# Mutating a minibinder against acylphosphatase-2

Target, acylphosphatase-2: MANLAKATGKLKSVDYEVFGRVQGVCFRMYTEDEARKLGVVGWVKNTRQGTVTGQVQGPEDKVNSMKAWLSRVGSPSSRIDRIDFNDEKEITKLQYNGFSTRY

Starting minibinder: EVVRMKAKSKEGFDLIVEIRRKKNPIQGFIYYEDEEYTDLQDDVAIRASPEEIKKMSDEELKRVVKKFIYKNGLIKNL

In silico complex, binder last:
């Protein structure tokens, strides 16, 4: 019981949109890799406007780590100019089974 | 080095898929055929080692990319 409560702490959900040179640079593949490493779930997609958007869900500390990666790291060939986070909220359960690229 | 193939979108529009044979990953860029390849519809990245990529013929590259983009709903038919 104590281990479960500690491990699952507060679950968070956040939407994001990444601006810059983020399409055609394998951004989504590296996003999947990082999400799986951190143990967060959700999805990532290219938009018609040239951005990368998606949703991340997981334990608050892991979501915070993923936000940092999306903000400052990205794929090797990317250039991240700006990121918007929206609808950040606490959730009671994860809405995805893994992390996937949408097309 | 660039390999190109034709495909059809889910809506039936003619597409050109441009495949780039860099170290890794295999990258595919998807455009409408009638545009000057300036309106990117999507791109894909398929993990493969540099050694695997070097050994692939153009036809093997096309097959790998076509199956990937079909599986992910970017084109209508294999």
């Amino acid at each position: 019981m104590a281990n479960l409560a500690k491990a699952t702490g507060k679950l968070k959900s956040v939407d994001y949109e990444v601006f810059g040179r983020v399409q055609g640079v394998c951004f989504r593949m590296y996003t999947e890799d990082e999400a799986r490493k951190l143990g967060v779930v959700g999805w990532v997609k290219n938009t018609r406007q040239g951005t990368v958007t998606g949703q991340v869900q997981g334990p608050e500390d892991k979501v915070n780590s993923m936000k940092a990666w999306l903000s400052r790291v990205g794929s090797p060939s990317s250039r991240i100019d700006r990121i918007d986070f929206n609808d950040e909220k606490e959730i009671t359960k994860l809405q995805y089974n893994g992390f996937s690229t949408r097309y | 080095e660039v390999v190109r193939m034709k495909a059809k979108s889910k809506e039936g529009f003619d597409l050109i898929v441009e495949i780039r044979r860099k170290k890794n990953p295999i990258q595919g860029f998807i455009y409408y055929e009638d545009e000057e390849y300036t309106d990117l519809q999507d791109d894909v990245a398929i993990r493969a080692s540099p050694e695997e990529i070097k050994k692939m013929s153009d036809e093997e590259l096309k097959r790998v990319v076509k199956k990937f983009i079909y599986k992910n709903g970017l084109i209508k038919n294999l």

Every structure and binding outcome described here was predicted by computation rather than measured.

Step 1. F29L+D43E changed two strand residues of the starting binder, the first template. F29 rested on target G24, while D43 hydrogen-bonded to target G24, R28 and N46 and formed a salt bridge with R28. Predicted affinity increased, and the variant became the template. L29 only grazed G24. E43 gave up the salt bridge and the N46 bond but hydrogen-bonded to the backbone of target G24, V25 and C26. The longer side chain probably placed its carboxylate better against this loop, although F29L may have contributed.

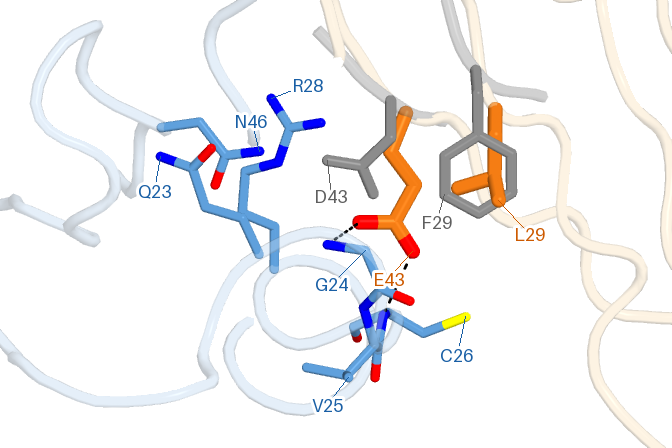
D43E+F29L beside target G24 to C26, R28 and N46, with old side chains gray, new ones orange and target residues blue. Here and below, any dashes link polar atoms that lie close in one sampled model; the discussion ignores those that don't recur across predictions.

Step 2. P25H+Q41K replaced a proline lying against target C26, M29 and Y30 and a glutamine hydrogen-bonded to target R48. The pair ranked lower and was dropped. H25 touched C26 and M29 but not Y30, and K41 found no lasting partner. Either loss could have mattered.

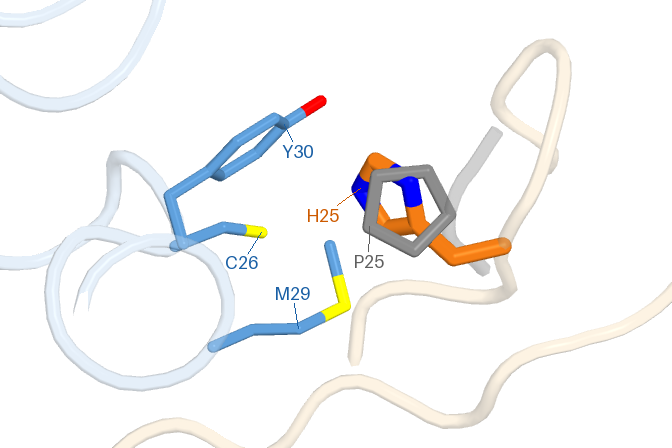
P25H beside target C26, M29 and Y30.

Step 3. K22Y+P25H combined the same proline replacement with a mutation at a loop lysine that had no stable target contact. The calculation favored this pair, and it became the template. Y22 did not engage the target either, and H25 touched only M29, so the contacts do not explain the gain. The contrast with step 2 shows how much a result can depend on the accompanying mutation.

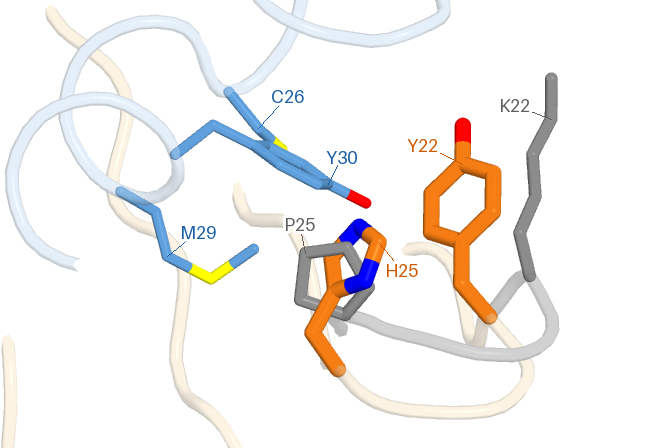
P25H+K22Y, shown with target C26, M29 and Y30.

Step 4. H25V+N72F altered the histidine on target M29 and a helix asparagine on target Y103. It scored far below the template. Both new side chains kept those partners, but binder V44 lost its contact with Y103. The phenylalanine may have disturbed packing around the tyrosine, though H25V could also be responsible.

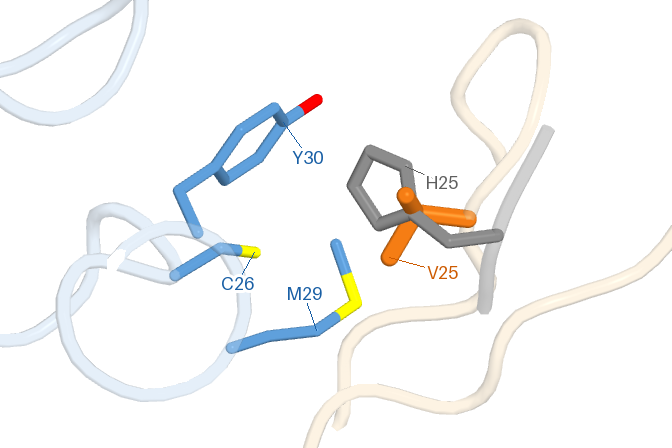
H25V near target C26, M29 and Y30.

Step 5. E43K+A45L+F68L+N72G changed the loop-binding glutamate, an alanine against target C26 and M29, and two helix residues against target Y103. The variant was strongly disfavored, and no reliable bound arrangement emerged. Lysine cannot accept hydrogen bonds from backbone NH groups as a carboxylate can, which is one plausible cause among four mutations.

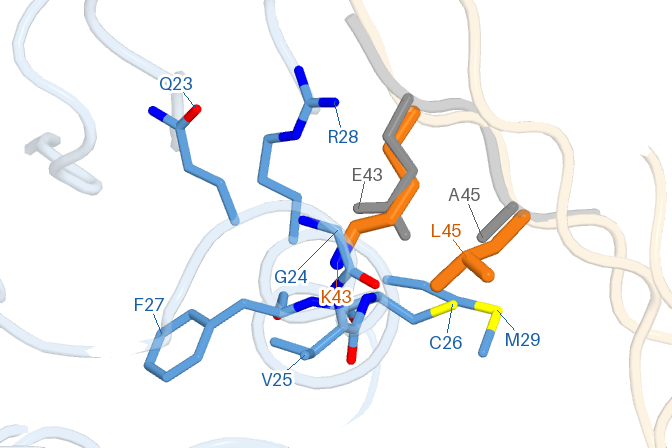
E43K+A45L laid onto the template's pose, with target Q23 to M29.

Step 6. Q41K+A45E replaced the glutamine bonded to target R48 and the alanine on target C26 and M29. Predicted affinity decreased sharply. K41 made no steady contact, E45 still lay against C26 and M29, and binder E43 stopped packing against C26. A larger, charged side chain probably suited this nonpolar patch poorly, although A45E was not tested alone.

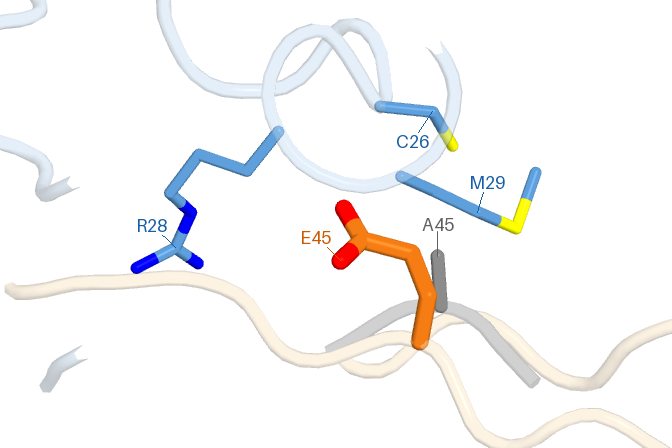
A45E beside target C26, R28 and M29.

Step 7. D39K+E43R+A45S+R47N changed binder E43 and A45 again, along with D39, which had no stable partner, and R47, which touched target M29 and formed a salt bridge with target D33. The combination ranked far lower. It could not be placed on the target with confidence, perhaps because the loop-binding carboxylate and the charge that paired with D33 were removed together.

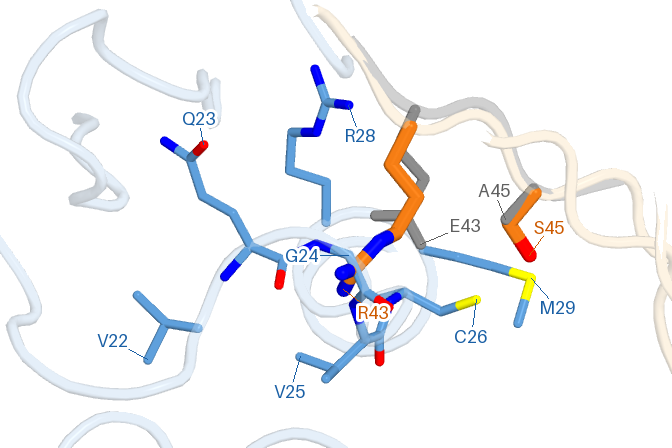
E43R+A45S superimposed on the template's pose, with target V22 to C26, R28 and M29.

Step 8. E43A+V44S shortened the glutamate on the target loop and the neighboring valine, which touched target Y103. These mutations were expected to reduce affinity greatly, and the pose was uncertain. Alanine offers no side-chain hydrogen bonds and serine little nonpolar surface, so both sites may have suffered.

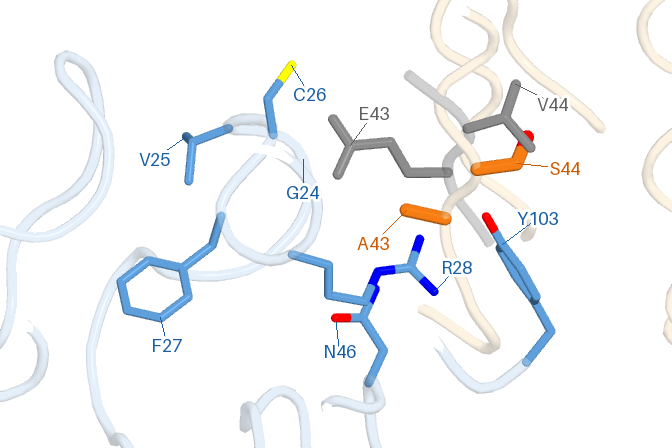
E43A+V44S with target G24 to R28, N46 and Y103.

Step 9. D42E+E43D swapped two adjacent acids: D42, salt-bridged to target R28, and E43, bonded along the target loop. Despite its unchanged charge, the variant scored far below the template. E42 kept the bridge and added contacts with target N46 and Y103. D43 regained its own R28 salt bridge and N46 bond but lost the backbone bonds to V25 and C26. Read with step 1, this suggests that reaching the loop backbone mattered more than those added contacts, though neither step isolated position 43.

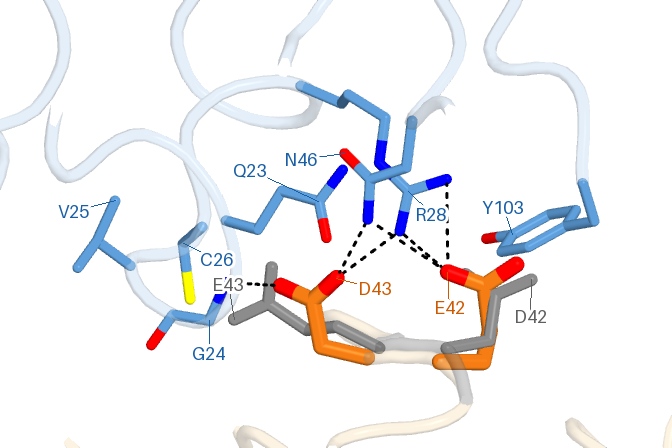
E43D+D42E among target Q23 to C26, R28, N46 and Y103.

Step 10. Q41L+A45L put leucines in place of the glutamine on target R48 and the alanine on target C26 and M29. A large decrease in predicted affinity followed. L41 held no steady contact, while L45 kept the alanine's partners and added a backbone hydrogen bond to target Y103. Elsewhere in the binder, H25 reached C26, E43 traded its C26 packing for an R28 salt bridge, and N72 left Y103. These shifts hint that bulk at position 45 displaced its neighbors, but Q41L may share the blame.

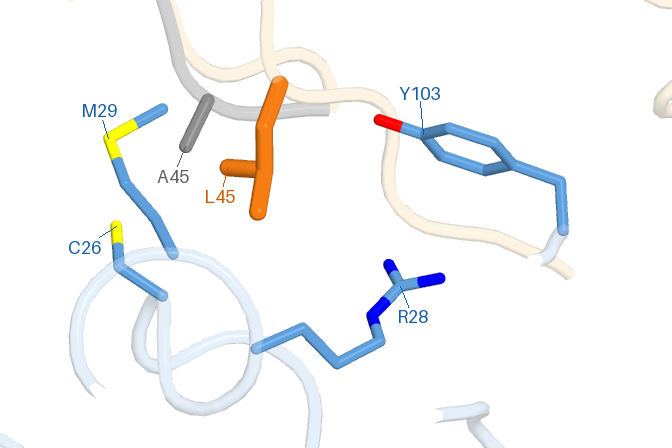
A45L with target C26, R28, M29 and Y103.

Step 11. H25F+D42M placed hydrophobic side chains where histidine touched target M29 and aspartate paired with target R28. The calculation strongly disfavored the variant and gave no dependable complex. Methionine cannot form the salt bridge, a likely cost that could not be separated from the effect of H25F.

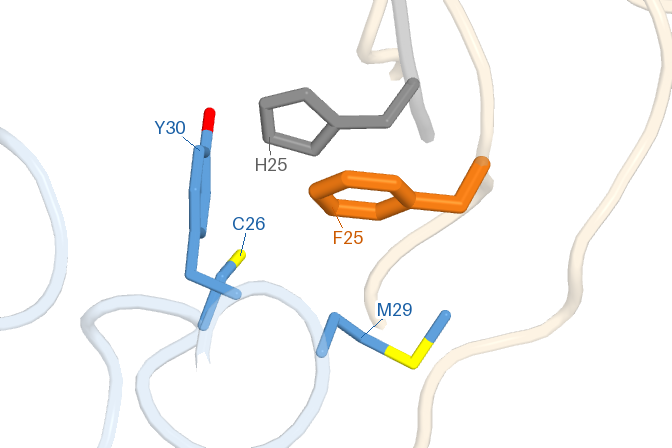
H25F with target C26, M29 and Y30.

Step 12. D42N+L74S neutralized that same aspartate and replaced a loop leucine resting on target Y103. It ranked far lower, with no clear binding mode. Asparagine keeps roughly the shape of aspartate, so the charge may have been important, although losing the leucine's packing is also a possible cause.

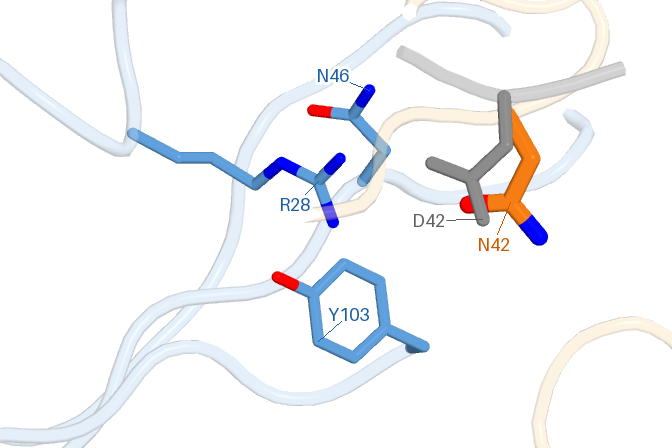
D42N with target R28, N46 and Y103.

Step 13. G12D+Q41K+I69M+N72H changed two residues without stable target contacts, G12 and I69, plus the glutamine on target R48 and the asparagine on target Y103. The set was expected to enhance affinity and became the template. Of the new residues, only H72 touched the target consistently, and its ring may have suited Y103 better than an amide did. No single mutation can be credited, but the R48 bond was evidently dispensable here, even though Q41K had appeared in two lower-ranked variants.

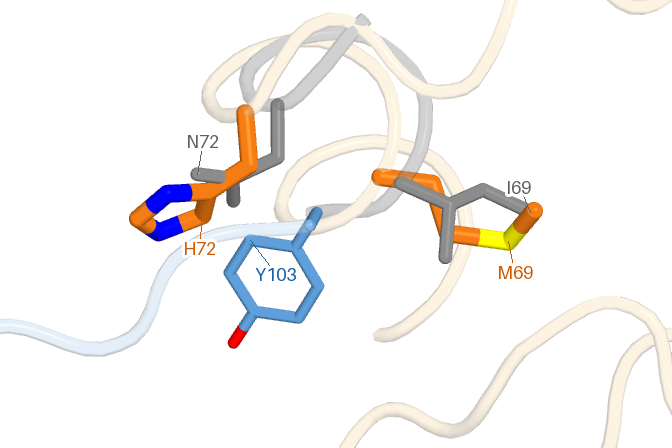
N72H+I69M, shown with target Y103.

Step 14. Q27H+E43Y replaced two partners of the target loop. Q27 hydrogen-bonded to the G24 backbone and touched C26, while E43 in this template bonded to the backbone of V25 and C26. Predicted affinity decreased steeply, and no trustworthy pose remained. The two rings probably could not reproduce the original hydrogen-bond geometry.

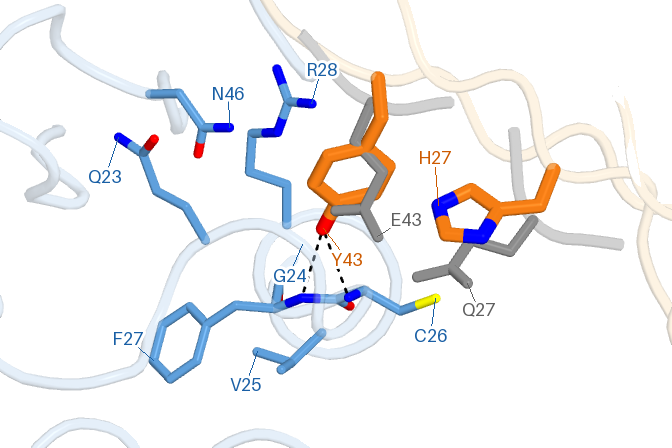
E43Y+Q27H with target Q23 to R28 and N46.

Step 15. E43S+L74E shortened the loop-binding glutamate and put a charge where leucine met target Y103. The variant scored far below the template and had no well-defined placement. Serine was probably too short to span the loop, and glutamate may have been a poor substitute for nonpolar packing.

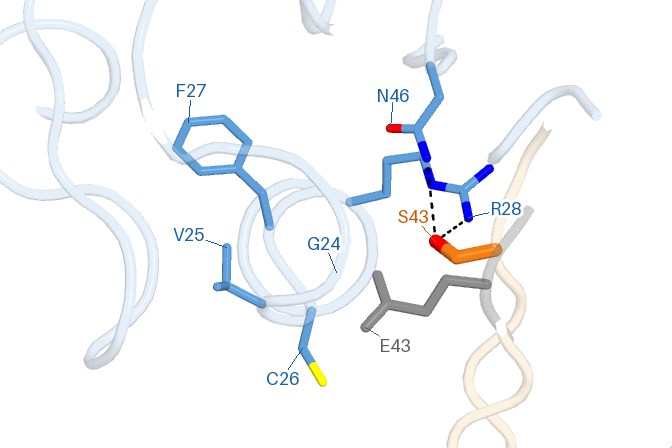
E43S with target G24 to R28 and N46.

Step 16. H25F+E43Q changed the histidine on target M29 and turned the loop-binding glutamate into its neutral amide. This pair ranked far lower. Yet Q43 retained the glutamate's contacts, and F25 touched target C26 as well as M29, so lost contacts do not explain the result. An amide may bond to backbone NH groups less strongly than a carboxylate, but H25F, also present in step 11, could have been the cause.

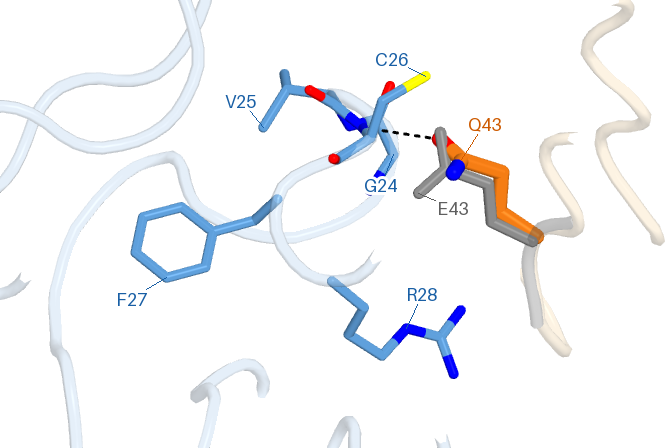
E43Q beside target G24 to R28.

The best design was the template from step 13, which carried G12D+K22Y+P25H+F29L+Q41K+D43E+I69M+N72H. It ranked far higher than the starting binder, and its interface was predicted with confidence.

Final sequence: EVVRMKAKSKEDFDLIVEIRRYKNHIQGLIYYEDEEYTDLKDEVAIRASPEEIKKMSDEELKRVVKKFMYKHGLIKNL

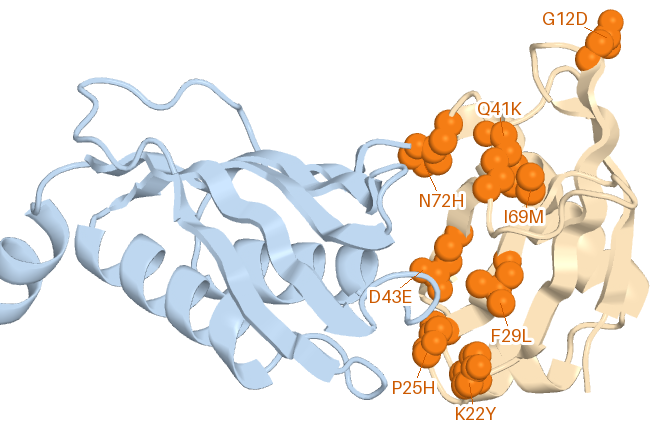
The whole final complex, with the target pale blue, the binder pale orange and side chains that differ from the start as orange spheres.

For this target, the predictions favored a binder that gripped the Q23 to C26 loop. Glutamate was preferred at binder position 43, where it bonded to the backbone of target V25 and C26. Binder Q27 added a bond to target G24, and binder L29 and L40 rested against G24 and Q23, respectively. An acid at binder position 42 and an arginine at 47 complemented target R28 and D33. The small binder A45 fitted against target C26 and M29, with binder H25 also on M29, while binder F68, H72 and L74 offered rings and nonpolar surface to target Y103.

The calculation disfavored variants that replaced binder E43, neutralized D42, enlarged A45, made V44 or L74 polar, or put valine or phenylalanine at position 25. Because mutations always came in groups, these are patterns to avoid rather than proven single-residue effects, and the preference for glutamate at 43 had the broadest support.